# Mutating a nanobody against ClpS

The target was ClpS, the bacterial adapter protein that delivers substrates to the ATP-dependent Clp protease, and the binder was a 122-residue nanobody.

Target sequence: MSTEVLEKRSTSTVRKPAPRYRVLLHNDDFNTMEYVVQTLMKAVAGMTQPQAVNIMMEAHTNGVALVITCALEPAEFYCETLKNHGLSSTIEPDE

Starting nanobody: QVQLVESGGGVVQAGGSLRLSCAASGSTSDIFEMAWYRQAPGNVRRLVAAILTIGGIPNYEDSVRGRFTISRDNAENTVSLQMNSLKPEDTAIYYCNVKTSPGFSPITESSWGQGTQVTVSS

Residues are numbered sequentially along each chain, not by an antibody scheme. All structures and binding effects described here were predicted by a model, and none was measured at the bench.

The starting design used all three CDR loops. In CDR1, F32 rested against the target's M33, M57 and H60. In CDR2, L52, I54 and I57 lay along the target's helices. In CDR3, F104 sat among L25, N27, V36, M56, A59 and H60 of ClpS, while the backbone of F104 and S105 hydrogen-bonded to the target loop carrying D28 and N31.

Each mutant was built on, and compared with, the best design so far, called the template. Mutated positions always belong to the nanobody.

## I54->L, S101->R and T108->P

I54 touched the target's M33, E34 and V37, S101 grazed M33 and H60, and T108 hydrogen-bonded to H60. Together, the mutations were predicted to be strongly deleterious. The model could not place this mutant reliably. Proline lacks threonine's hydroxyl and arginine may have crowded the site, but the blame cannot be divided.

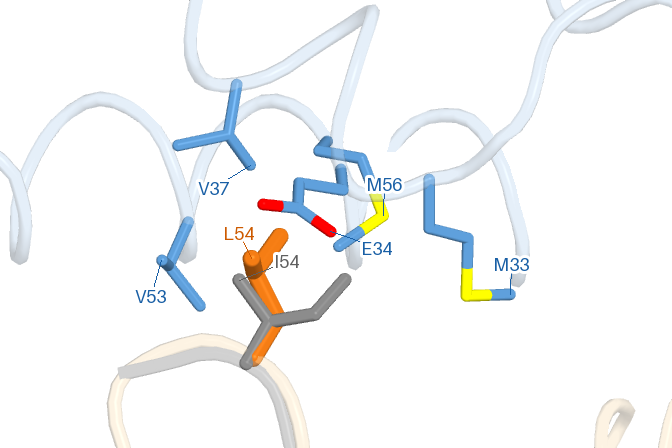
I54->L overlaid on the template's pose near target M33, E34 and V37, with the old side chain gray, the new one orange and target residues blue. These views use one predicted model apiece and draw its polar contacts as dashes; the text follows the consensus of the predictions, so the two can differ.

## F32->Y, I57->E and S101->A

F32 met the target's M33, M57 and H60, I57 met V53, and S101 sat at the edge of M33 and H60. This mutant was a poorer predicted binder, and its placement was uncertain. Adding polar groups at hydrophobic contacts may have been costly, though no mutation was tested alone.

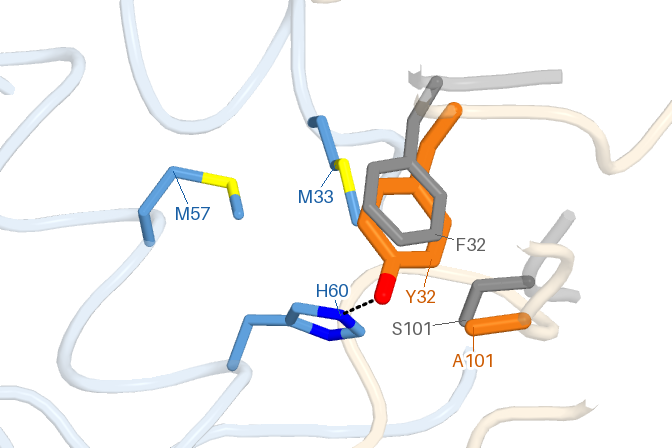
F32->Y and S101->A beside target M33, M57 and H60.

## F104->V and S105->A

F104 nestled among target residues including L25, V36 and M56, while S105 touched D29 and bonded through its backbone to D28 and H60. The pair brought a large predicted loss, with no dependable binding mode. Valine probably could not fill the ring's space, although alanine may have contributed.

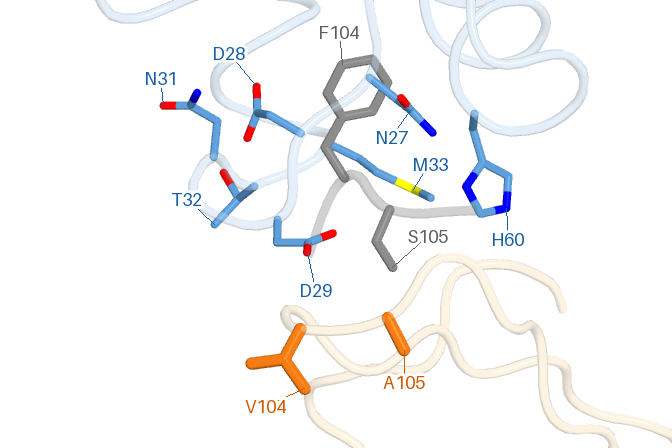
F104->V and S105->A overlaid on the template's pose near target D28, N31 and H60.

## L52->Q and S105->E

L52 leaned on the target's M57, and S105 lay against D28 and D29. Changing both was predicted to weaken binding sharply. No trustworthy pose emerged. Glutamate beside two aspartates could be repelled, and glutamine is a less natural partner for methionine than leucine is.

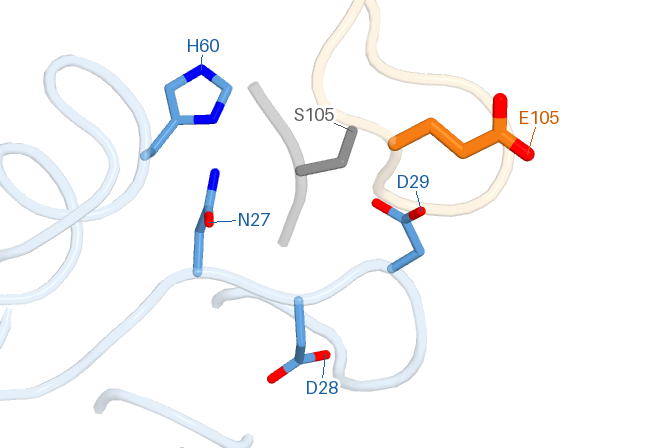
S105->E overlaid on the template's pose near target D28, D29 and H60.

## I54->F

I54 covered the target's M33, E34 and V37. Replacing it with phenylalanine was predicted to be neutral, and the template stayed. F54 kept those partners, reached V53 and M56, and made a backbone hydrogen bond to Q49. However, the nanobody's F32 and L52 lost M57, and I57 lost V53, so the gains and losses seemingly cancelled.

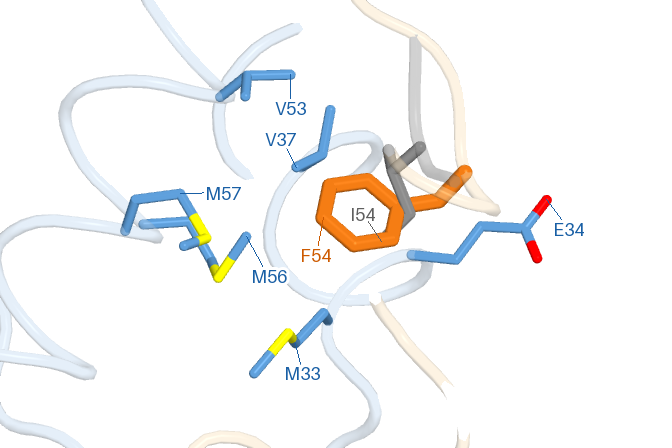
I54->F among target M33, E34, V37, V53, M56 and M57.

## F104->S

Here only F104 changed, removing the ring that touched the target's L25, V36, M56 and A59. The modelled interface deteriorated severely, and the nanobody had no well-defined position. Serine can in principle make the same backbone bonds, which suggests that the large hydrophobic side chain was essential.

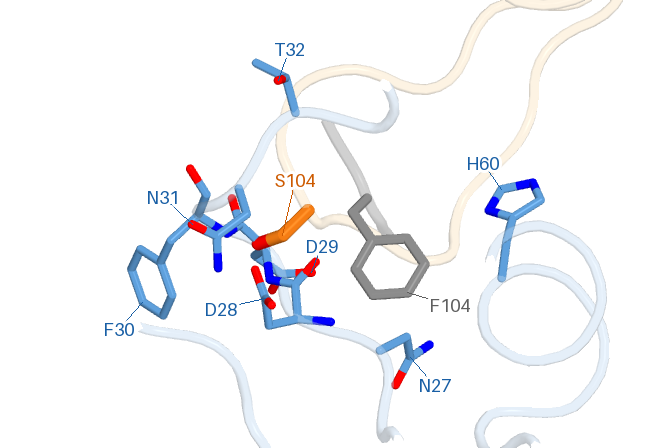
F104->S overlaid on the template's pose near target N27 to T32 and H60.

## F32->V

The F32 ring spanned the target's M33, M57 and H60. With valine there, the design was a far poorer predicted binder and could not be docked with confidence. Hydrophobicity alone was apparently insufficient: methionine and histidine both pair well with aromatic rings, and valine offers neither that face nor that reach.

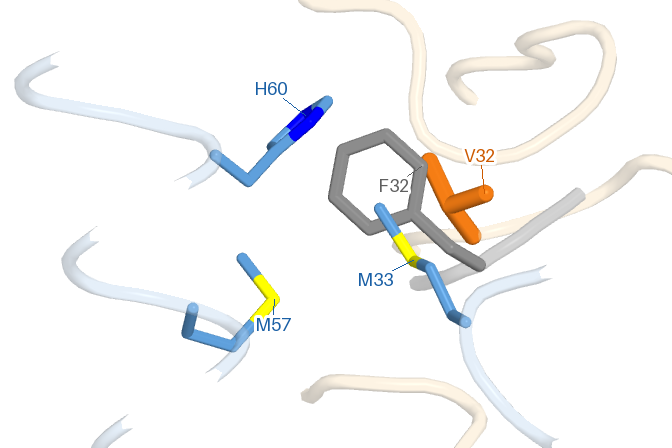
F32->V beside target M33, M57 and H60.

## F104->N

Besides its hydrophobic partners, F104 touched the target's polar N27 and H60. Asparagine in its place was predicted to be highly deleterious. The pose again became unreliable. As with serine, a smaller polar group probably left the pocket's oily walls uncovered.

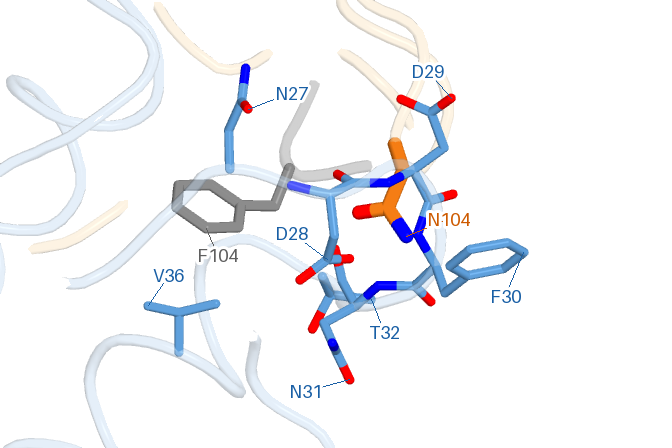
F104->N overlaid on the template's pose near target N27 to T32 and V36.

## I54->V, T100->S and S105->G

I54 contacted the target's M33, E34 and V37, T100 had no lasting partner, and S105 met D28, D29 and H60. The modelled interface improved greatly, and all three mutations entered the template.

V54 kept the same partners, and S100 stayed out of contact. G105 gave up D29 but retained the backbone bonds to D28 and H60, while F104 traded side-chain contact with H60 for N31. Glycine may have let CDR3 settle more comfortably, but the gain can only be credited to the set.

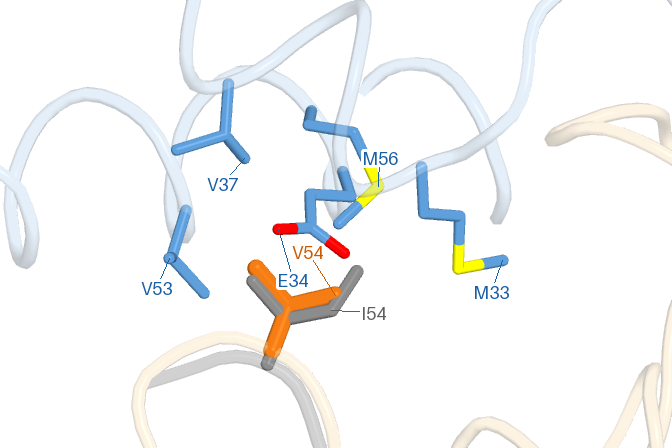
I54->V near target M33, E34 and V37.

## G103->D

G103 skimmed the target's D28 to M33 stretch. Aspartate here was predicted to weaken binding greatly, leaving no credible pose. It put a side chain where there was probably little room, and a negative charge beside D28 and D29.

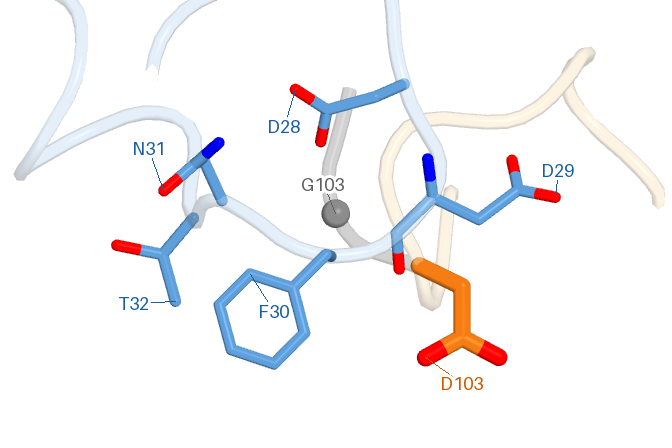
G103->D overlaid on the template's pose along target D28 to T32.

## P106->T

P106 only brushed the target's N27, D29 and H60. Threonine was predicted to be beneficial and was carried forward. T106 hydrogen-bonded to N27, something proline's side chain cannot do, and the nanobody's P102 came to rest on D29. Either contact could account for the gain.

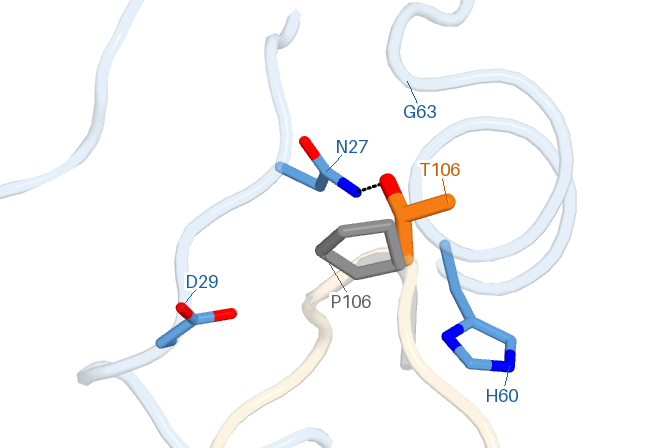
P106->T near target N27, D29 and H60.

## G103->T

G103, running close to the target's D28 to M33, now received an uncharged side chain. The result was a large predicted loss.

T103 touched D29, and F104 lost its backbone bond to D28 and its side-chain contact with N31, engaging H60 instead. P102 left D29, while I57 picked up the target's P50. Even without a charge, a side chain at 103 seemed to pry CDR3 from the target loop.

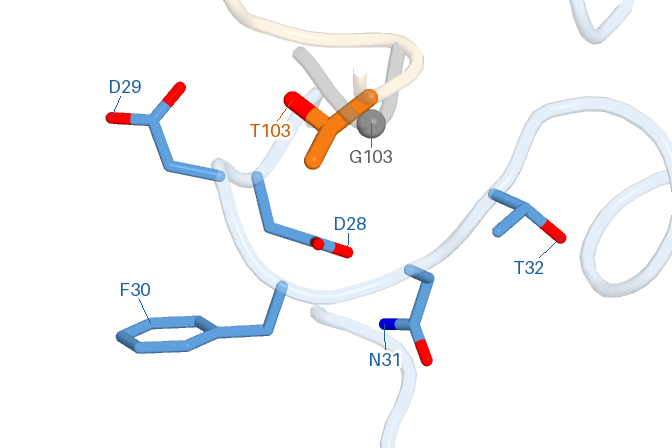
G103->T along target D28 to T32.

## I57->E, T106->P and S110->D

I57 touched the target's V53, T106 bonded to N27, and S110 had no regular partner. The combination was predicted to be neutral and was not kept.

Neither new acidic residue engaged ClpS consistently, the N27 bond disappeared, and P102 left D29. V54 exchanged V37 for V53 and gained a backbone bond to Q49, perhaps compensating. Glutamate at 57 was thus tolerable in this setting, so it need not have caused the earlier loss alongside F32->Y and S101->A.

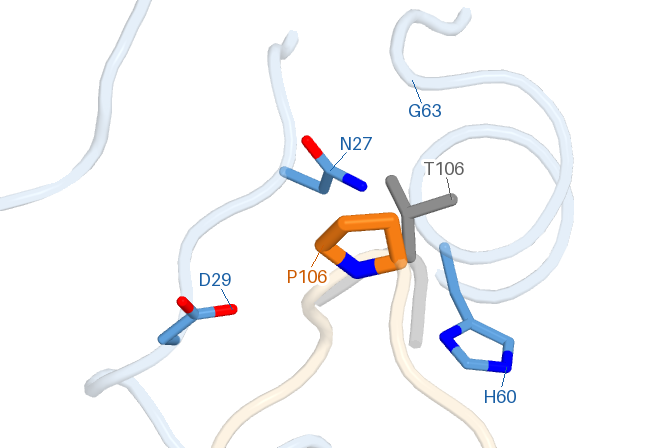
T106->P near target N27, D29 and H60.

## L52->I, I57->L and G103->R

L52 met the target's M57, I57 met V53, and G103 lay along the D28 loop. This mutant was predicted to weaken binding.

I52 added V53, L57 added P50, and R103 touched D29. G105 gained a backbone bond to N27, but P102 left D29, and F104 shifted toward H60, losing H26 and its backbone bond to D28. The resemblance to G103->T points to position 103. Arginine's favorable charge or the CDR2 mutations may have softened the loss.

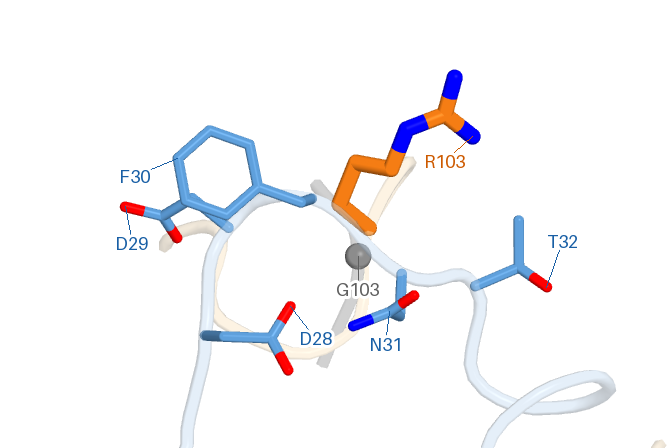
G103->R along target D28 to T32.

## T106->P and I107->N

T106 was hydrogen-bonded to the target's N27, while I107 had no persistent contact. The mutant was a better predicted binder and became the template.

P106 returned to grazing N27, D29 and H60, P102 left D29, and N107 found no stable partner, so the contacts do not explain the gain. This design differed from the earlier P106 template only by I107->N, which points to asparagine as the helpful change, perhaps through loop shape.

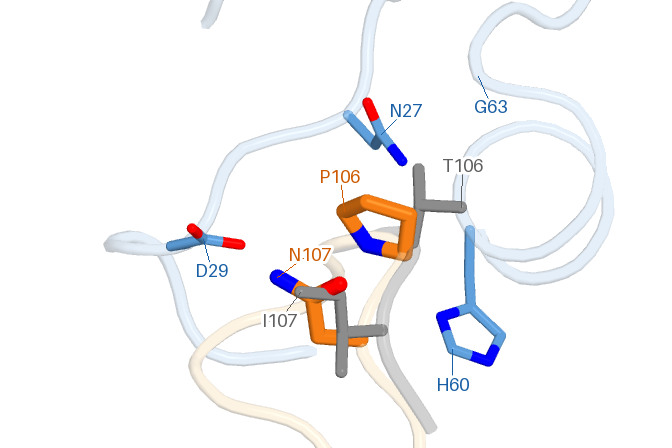
T106->P and I107->N, with target N27, D29 and H60.

## F32->V, S101->G and F104->D

F32 touched the target's M33, M57 and H60, S101 brushed H60, and F104 filled the pocket lined by L25, M33, V36 and M56. The modelled interface deteriorated drastically, and no pose was convincing. F32->V had been damaging alone, and aspartate at 104 would probably bury a charge next to D28.

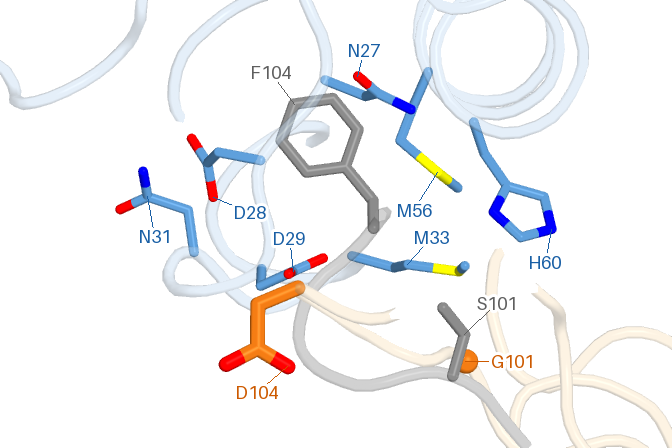
F104->D and S101->G overlaid on the template's pose near target D28, M33, M56 and H60.

## P102->N, G103->Y and F104->L

P102 lightly touched the target's D28 and D29, G103 followed the same loop, and F104 occupied the pocket. Rewriting all three was predicted to be strongly deleterious, with the nanobody's placement unresolved. Tyrosine at 103 may have been enough to cause this, so whether leucine could serve at 104 remained open.

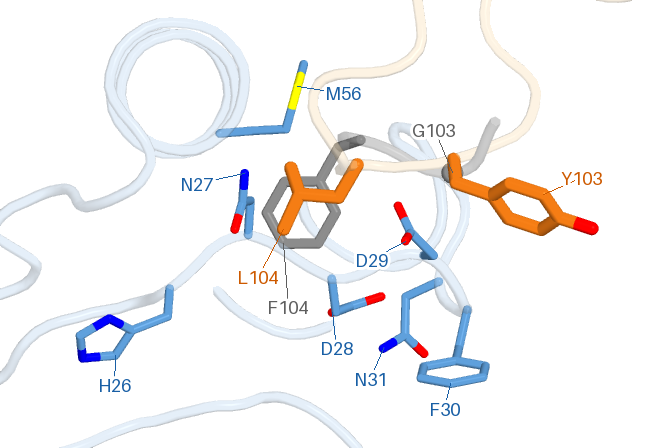
F104->L and G103->Y near target H26 to N31 and M56.

## The final design

The best design carried I54->V, T100->S, S105->G and I107->N, with position 106 back at proline. It was a far better predicted binder than the start, with a confidently modelled interface.

Final nanobody: QVQLVESGGGVVQAGGSLRLSCAASGSTSDIFEMAWYRQAPGNVRRLVAAILTVGGIPNYEDSVRGRFTISRDNAENTVSLQMNSLKPEDTAIYYCNVKSSPGFGPNTESSWGQGTQVTVSS

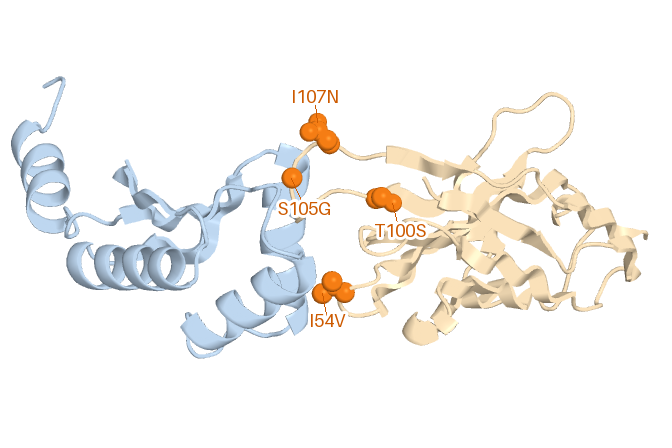
The final complex, with ClpS pale blue, the nanobody pale orange and side chains that differ from the start as orange spheres.

## What ClpS wants from a binder

The predictions favor two aromatic anchors: F104 in the pocket formed by the target's L25, M33, V36, M56 and A59, and F32 against M33, M57 and H60. They also favor a close backbone fit, with F104 and G105 hydrogen-bonding to the target's D28, N31 and H60. Glycine was preferred at 103, and glycine at 105 belonged to the most beneficial set of mutations.

CDR2 appeared more forgiving. Moderate hydrophobic side chains at 52, 54 and 57 suited the target's helices, and extra bulk at 54 brought no predicted gain. Asparagine was favored over isoleucine at 107, despite making no consistent contact.

The predictions argue against small or polar replacements for F104, shrinking F32, adding a side chain at 103 and, more tentatively, placing acidic residues beside the target's D28 and D29.